The starting design was a 118-residue nanobody (VHH), modelled against a bacterial CHAP domain-containing protein. It sat across a helical face of the target, using its three CDR loops and part of its framework. Every structure and binding outcome here was computed, and none was measured.

Target sequence: MKNLASPSNRQTLRILYTAELGVREATGLNDGPRVEEYQHYCGVGKGSNWCSAFVCWCLGQTRLANPKNPWAPALFPAKRIVWNRNPLPEKKLYAMQERTTYNVQRKTPLPGDVFGLYFPELKRIGHCGFIDQCDGKWITTVEGNSNNAVIRKRRLVSTIYQIANWVDPM

Starting nanobody: QVQLQESGGGLVQAGGSLRLSCAASGTISRFIVMGWYRQAPGKEREFVATISKRGYTEYADSVKGRFTISRDNAKNTVYLQMNSLKPEDTAVYYCAVYQIGRGLKTYWGQGTQVTVSS

Co-folded model of the target and the binder:
């Protein structure tokens, strides 16, 4: 009997987050058995916003590093960022990071990269999810806590604030 | 421990149909994804189709419109209806199931041969 090659980490992650499409809140109050599983992975319970918890749970199920944190900005530490809408000059980035090389701006997102949306009222990233496809101008996403569910959306790249890599080794 | 049993392969003329089945058994956990991969001689394993527990499906571009995946959650069984078969569909077809436990785990069947003649 031949051994089959295992799927790559990106393929496995994509299979997992795609399989969660259609998970929905039970009452619309950030609840439901699967939603609470995402929340519990990050140390919070029903009622908590869960977009980051969903991302962290998926990464964790595929044995990938993640912050286990329901706070969306935690998914975007400088060492994980591969694209910024408003990139900083390289000299300033080194000064801000003490010791590590900032990642080169990625020209094309890869399936399984994490996007973040900036919310001016919060003065931070307020929503996140997975990039599943990019055609240059548009991304197709898989994201939790969107219309009370895990759903696929199309979003203009111009609306994305940051993209992080949690899959490939750093 | 998960055991997978594929069936339904065989020889068919181009334009014909086959239906593959894969029954998964073993420990108590539910399978979040079941699917099919295939490997032709001298080629790498390629994705064919997956179906989630909630019914969401994905297909390789090469099989869209011709193949239909379905599952019976009560029986832990996945099916692949293959219509309008072409010689390039000739391969060993492998069942794959994905289970969540302490992380995601993938189980593979032993494979069933599908041969499509001109």
């Amino acid at each position: 009997m031949k051994n089959l090659a295992s799927p790559s980490n990106r393929q496995t992650l994509r299979i997992l987050y795609t399989a969660e499409l259609g998970v929905r809140e039970a009452t619309g109050l950030n609840d439901g058995p699967r939603v609470e599983e995402y929340q519990h992975y990050c140390g919070v319970g029903k009622g908590s916003n869960w977009c980051s918890a969903f991302v962290c749970w998926c990464l964790g199920q595929t044995r990938l590093a993640n912050p286990k944190n329901p706070w969306a900005p935690a998914l975007f530490p400088a060492k994980r960022i591969v694209w910024n809408r408003n990139p900083l000059p390289e000299k300033k980035l080194y000064a801000m990071q003490e010791r590590t090389t900032y990642n080169v701006q990625r020209k094309t997102p890869l399936p399984g990269d994490v996007f973040g949306l900036y919310f001016p009222e919060l003065k931070r990233i307020g929503h996140c999810g997975f990039i599943d496809q990019c055609d240059g101008k548009w991304i197709t996403t898989v994201e939790g806590n969107s219309n009370n569910a895990v759903i696929r959306k199309r979003r203009l790249v111009s609306t994305i604030y940051q993209i992080a890599n949690w899959v490939d080794p750093m | 421990q998960v055991q997978l049993q594929e069936s339904g392969g065989g020889l068919v003329q181009a334009g014909g149909s086959l239906r593959l089945s894969c029954a998964a058994s073993g420990t108590i956990s539910r399978f979040i994804v079941m699917g099919w991969y295939r490997q032709a001689p001298g080629k790498e394993r390629e994705f064919v189709a997956t179906i989630s527990k909630r019914g969401y499906t994905e297909y390789a571009d090469s099989v869209k419109g011709r193949f239909t995946i379905s599952r019976d959650n009560a029986k832990n069984t996945v099916y692949l209806q293959m219509n309008s078969l072409k010689p390039e569909d000739t391969a060993v077809y492998y069942c794959a199931v994905y289970q969540i436990g302490r992380g995601l785990k993938t189980y593979w069947g032993q494979g069933t041969q599908v041969t499509v003649s001109s």

Residues are numbered sequentially along each chain, not by an antibody scheme. The binder's V33 and Y98 rested on the target's I15, and V33 and S52 met its A19. CDR2 reached the target's R14, T18, L21 and V23, while CDR3 lay against W57, Q61 and R63. The framework covered the target's N-terminal loop, from L4 to P7.

The first variant was I32Q, in CDR1, where the isoleucine only grazed the target's L16, A19 and R34. Its predicted binding was indistinguishable from that of the starting design, which remained the running best. The glutamine found no lasting partner, and although contacts shifted in the other loops, the isoleucine had apparently contributed little.

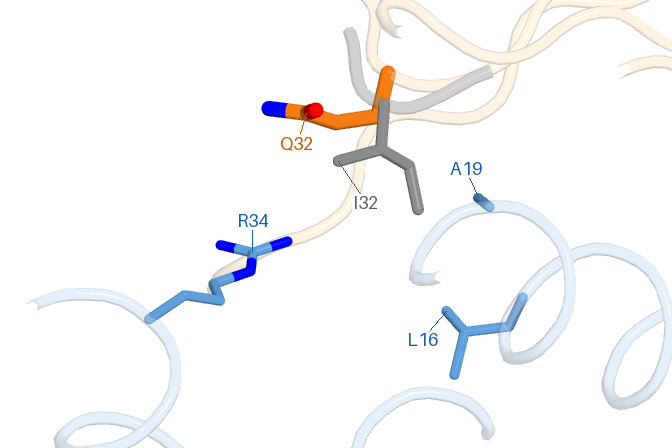
The I32Q change near the target's L16, A19 and R34, with the old side chain in gray, the new one in orange and target residues in blue. Each close-up shows one of several predicted models, with close polar atoms joined by dashes; the text goes by what most predictions agree on, which may be fewer bonds.

L104Y changed a CDR3 leucine whose backbone hydrogen-bonded to the target's Q61 and R63. This variant was expected to bind far more weakly than the running best. It had no reliable modelled position on the target, so there were no new contacts to read. The tyrosine may have been a poor shape for this spot.

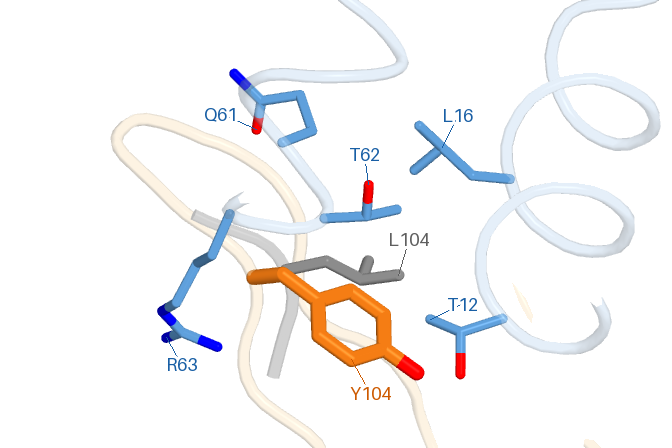
L104Y, with the target's T12, L16, Q61, T62 and R63.

R54H replaced a CDR2 arginine that leaned on the target's V23 and sat close to the like charge of its R34. The variant was predicted to lose a great deal of affinity, and no trustworthy complex emerged. Perhaps the arginine's long, flexible chain mattered more than any repulsion its charge caused.

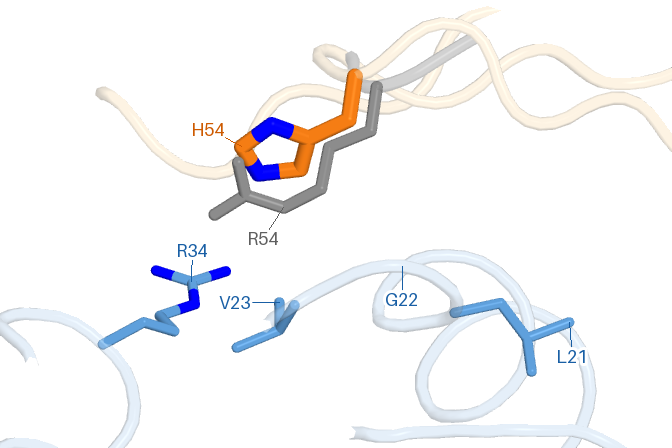
R54H beside the target's L21, G22, V23 and R34.

In CDR2, E58W removed a glutamate that touched the target's T18 and formed salt bridges with its R14 and R152. The computation suggested much poorer binding and could not place the nanobody with confidence. The lost charge, the bulky ring or both could have been responsible.

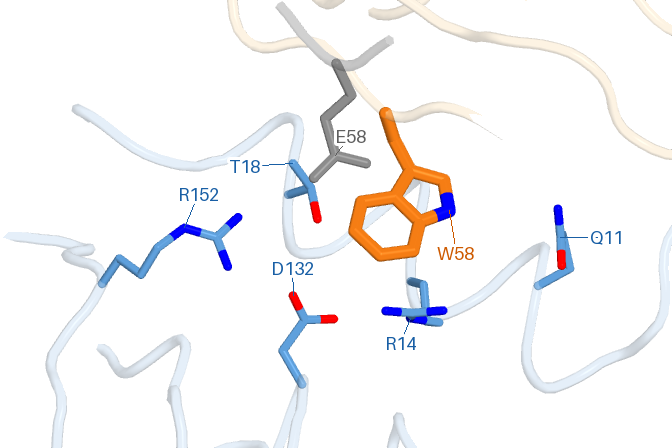
E58W among the target's Q11, R14, T18, D132 and R152.

T106I altered a CDR3 threonine that had no consistent contact with the target. Predicted affinity increased, and this variant became the running best. The isoleucine settled against the target's P7, which the binder's W108 also touched. Proline offers a nonpolar ring, and covering more of it probably outweighed the contact lost between the binder's R54 and the target's V23.

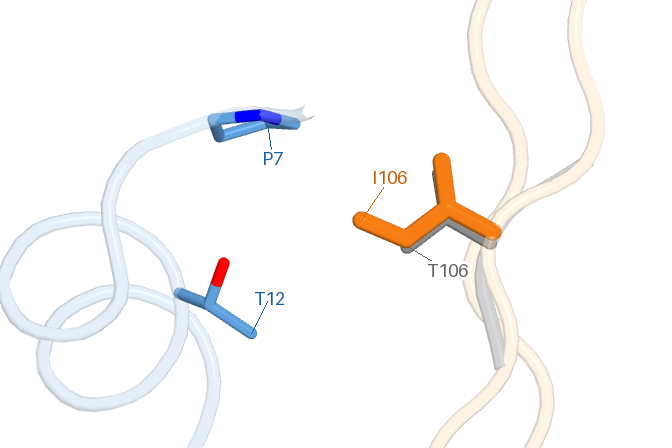
T106I, with the target's P7 and T12.

Next, Y56A trimmed a CDR2 tyrosine that lay against the target's L21. Set against the running best, its modelled binding was superior, so it was carried forward with T106I. The alanine only brushed the target's T18, but contacts appeared elsewhere. The binder's F47 met the target's I15, while its I100 and the backbone of G101 engaged the target's Q61. Removing the ring may have let the whole nanobody seat more snugly.

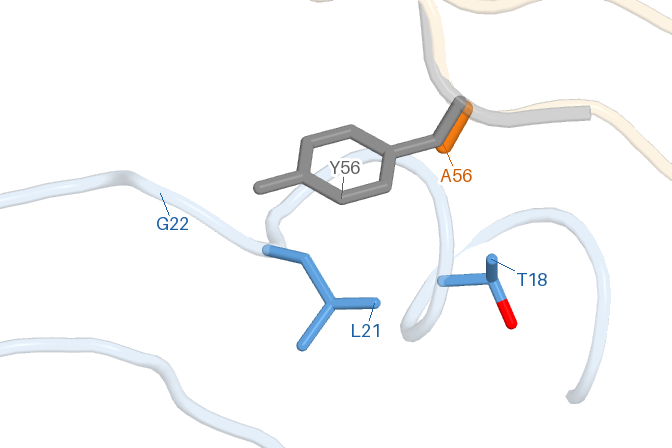
Y56A near the target's T18, L21 and G22.

T50K swapped out a CDR2 threonine that rested on the target's I15. The variant was expected to show far weaker binding than the running best. The lysine gave up that contact and brought a positive charge close to the target's R14. The binder's R30 also lost a salt bridge to the target's E37, and contacts gained elsewhere did not compensate. A long, charged chain seemed ill suited to this nonpolar spot.

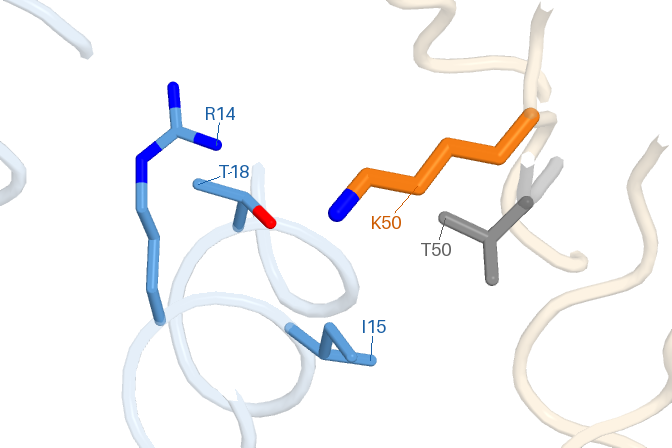
T50K facing the target's R14, I15 and T18.

R30L changed that CDR1 arginine, which in the running best paired with the target's E37 despite lying near its R34. The variant was predicted to lose affinity. Leucine made no stable contact, and the binder's I100 and G101 let go of the target's Q61. The salt bridge was probably worth more than the nearby like charge cost.

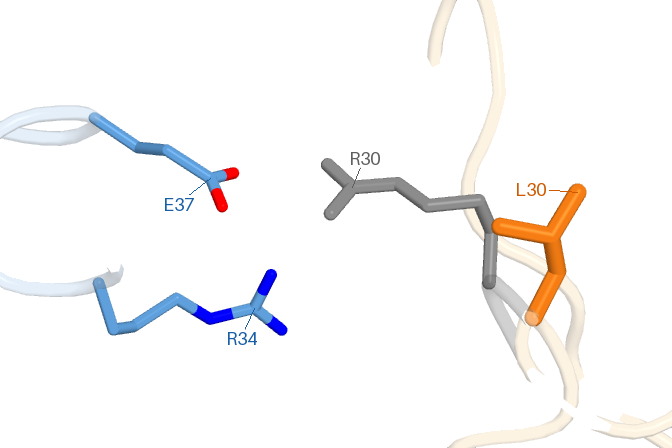
R30L, with the target's R34 and E37.

R30G removed the same side chain altogether, along with its pairing to the target's E37. The prediction again pointed to poorer binding. Glycine found no partner, and the hydrogen bond from the binder's G101 to the target's Q61 disappeared. Since leucine and glycine fared alike, the missing salt bridge was the simplest explanation.

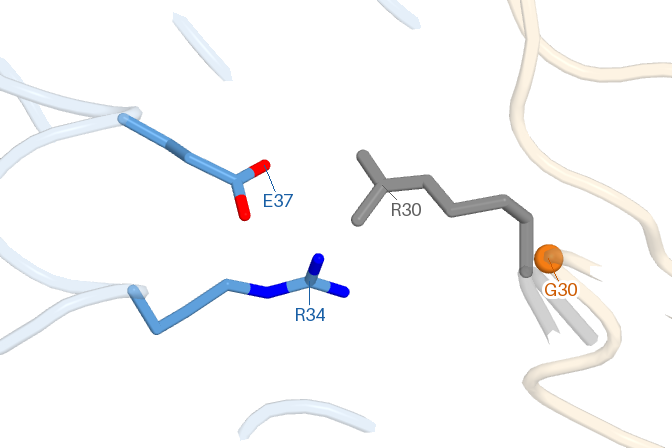
R30G, with the target's R34 and E37.

T50N put an uncharged amide in place of the threonine on the target's I15. Computed affinity decreased relative to the running best. The asparagine did not hold on to the target, and the framework loosened too: the binder's F47 left the target's Q11 and I15, and its Y37 left P7. Charge was thus unlikely to be the whole story here, and threonine's compact shape and methyl group probably mattered.

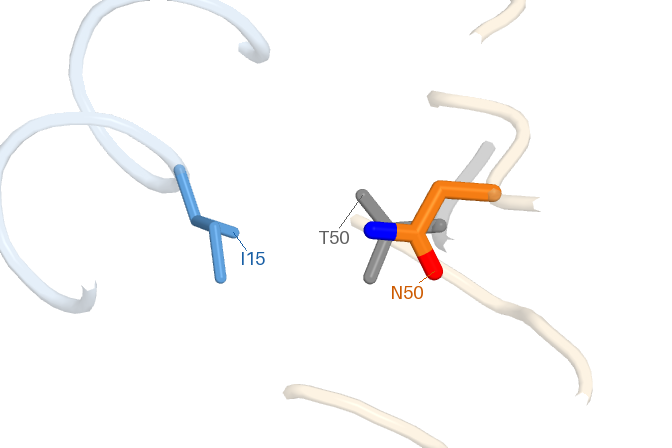
T50N beside the target's I15.

E58I returned to the CDR2 glutamate, which in the running best touched only the target's T18 and no longer made its salt bridges. The variant's predicted binding was superior, and it became the running best, keeping Y56A and T106I. The isoleucine nestled against the target's R14, I15 and T18. A modest branched side chain seemed to fit this helical surface, where tryptophan, tried on the starting design, may have been too large.

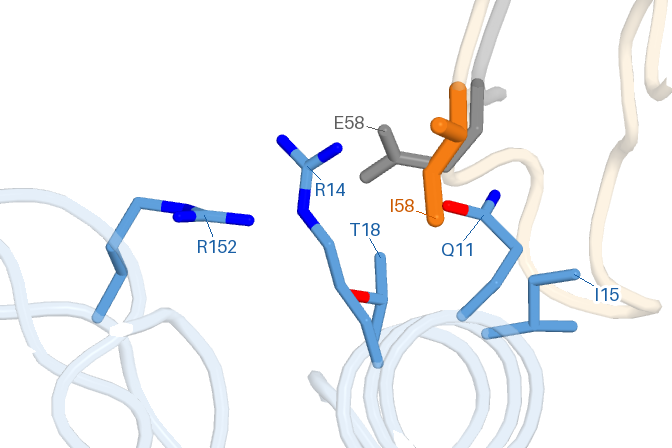
E58I among the target's Q11, R14, I15, T18 and R152.

T50R placed an arginine where the threonine met the target's I15. This variant was expected to bind much more weakly than the running best. The arginine still reached I15, and the framework gained contacts at the target's L4 and A5, but the binder's F47 and Y37 lost theirs, as they had with asparagine. Larger polar side chains here apparently disturbed the surrounding fit, with the long, positive ones costing most.

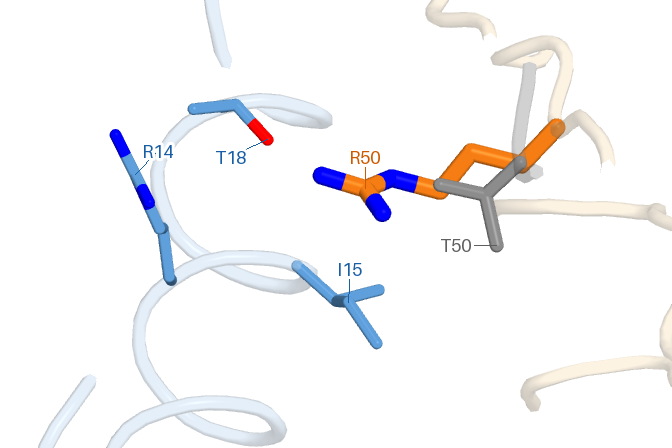
T50R facing the target's R14, I15 and T18.

L104F changed the CDR3 leucine, which by now lay against the target's Q61 as well as making backbone hydrogen bonds to Q61 and R63. The variant was predicted to lose affinity. Phenylalanine touched the target's T12 instead, and those bonds vanished. The binder's I100 moved from the target's W57 to L16, and its R30 lost the salt bridge. The ring had probably pushed the loop out of position.

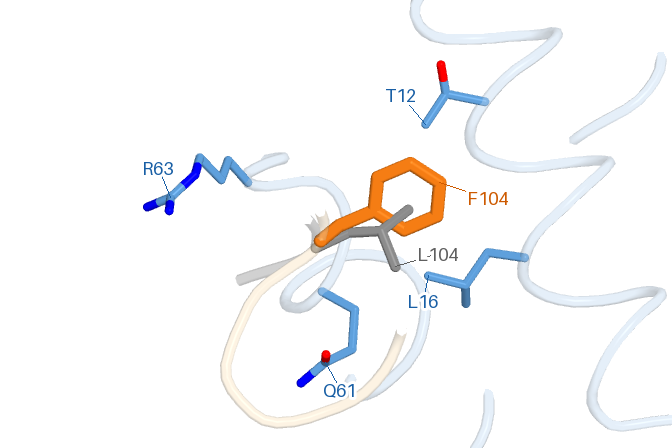
L104F, with the target's T12, L16, Q61 and R63.

L104R offered a long, charged side chain in place of the leucine anchored at the target's Q61 and R63. Modelling suggested far poorer binding. The arginine hydrogen-bonded to the target's N9 and touched T12, but the original backbone bonds were gone. A new polar contact was apparently a poor trade for that anchor.

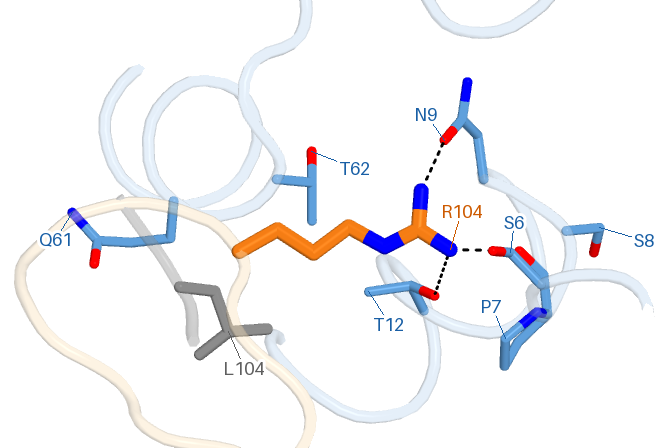
L104R near the target's S6 to N9, T12, Q61 and T62.

K105N altered the neighboring CDR3 lysine, which had no regular partner on the target. Predicted affinity roughly matched the running best, and the change was not kept. The asparagine and the backbone of the binder's R102 hydrogen-bonded to the target's R63, while I100 and G101 released the target's Q61. The gains and losses seemed to cancel.

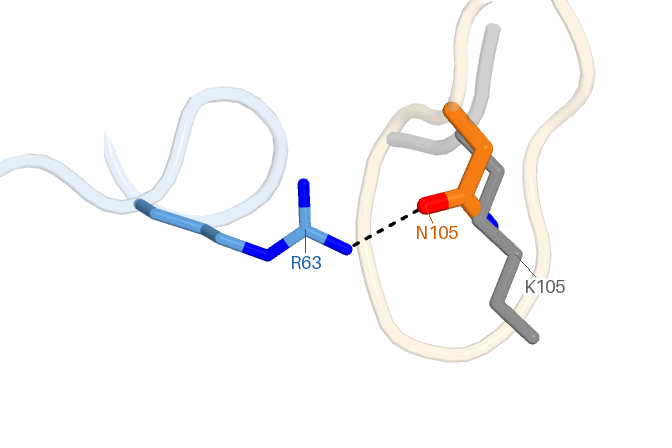
K105N beside the target's R63.

G101N added a side chain to the CDR3 glycine whose backbone bonded to the target's Q61. Its computed binding was about level with the running best, which stayed in place. The asparagine made no lasting contact, and the binder's I100 also left Q61. However, its R102 gained a backbone bond to the target's R63 and its L104 reached L16, which plausibly made up the difference.

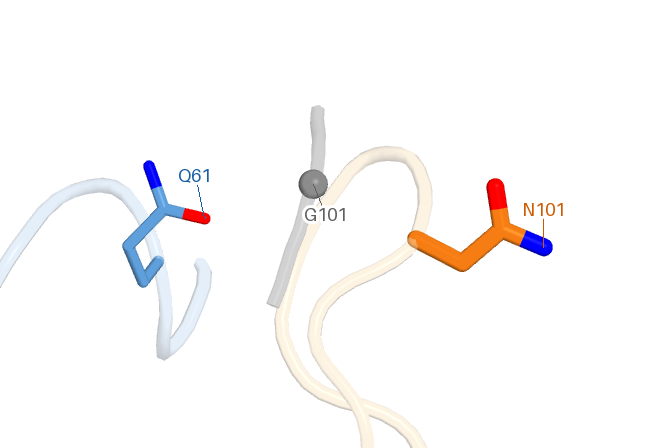
G101N beside the target's Q61.

L104G stripped the side chain from the leucine that lay on the target's Q61 and bonded through its backbone to Q61 and R63. The variant was expected to show far weaker binding than the running best. Glycine kept the backbone bond to Q61 but lost the other contacts, and the binder's I100 slipped off Q61 too. With larger residues also faring worse, leucine seemed to have the size and shape to hold this loop in place.

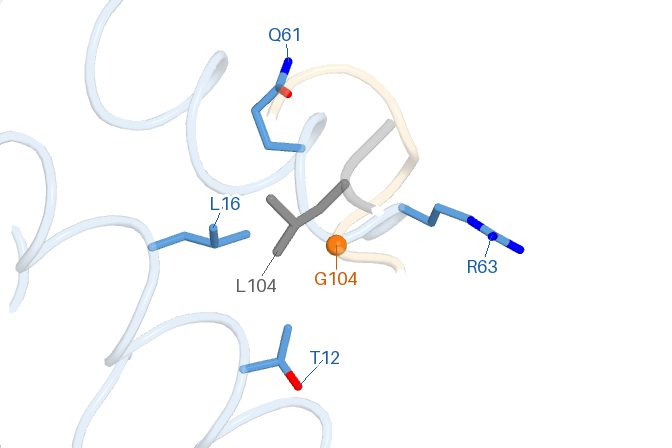
L104G, with the target's T12, L16, Q61 and R63.

The best design overall was Y56A/E58I/T106I. It was predicted to bind far better than the starting nanobody, and its interface was modelled with confidence.

Final nanobody: QVQLQESGGGLVQAGGSLRLSCAASGTISRFIVMGWYRQAPGKEREFVATISKRGATIYADSVKGRFTISRDNAKNTVYLQMNSLKPEDTAVYYCAVYQIGRGLKIYWGQGTQVTVSS

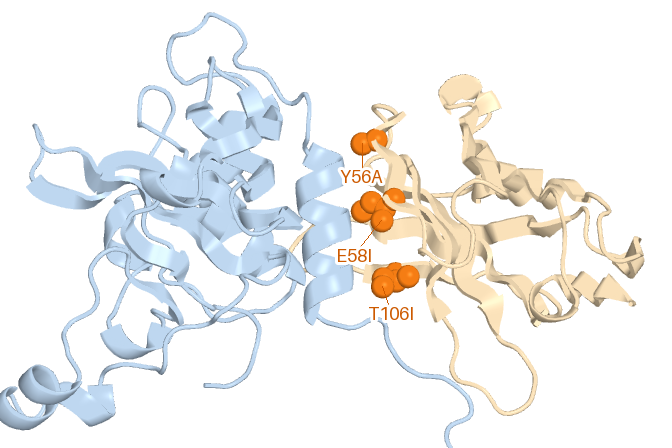
The whole final complex, with the target in pale blue, the binder in pale orange and the side chains that differ from the start as orange spheres.

For this target, the predictions favor close, largely nonpolar coverage of the helix bearing R14, I15, T18 and A19. The target's I15 is the hub, surrounded by the binder's V33, F47, T50, I58 and Y98. Binder position 50 does best as a compact threonine, 58 as a branched isoleucine and 56 as a small alanine. The target's P7 offers another nonpolar patch, met by the binder's Y37, I106 and W108.

Around these patches, the predictions favor keeping the binder's leucine at 104, with its backbone bonds to the target's Q61 and R63, and its arginines at 30 and 54, which reach the target's E37 and the backbone of A19, respectively. Binder positions 32, 101 and 105 tolerated the polar changes tried, with no predicted gain. The changes to avoid are larger polar or positive residues at 50, tryptophan at 58, histidine at 54, loss of the arginine at 30, and aromatics, arginine or glycine at 104.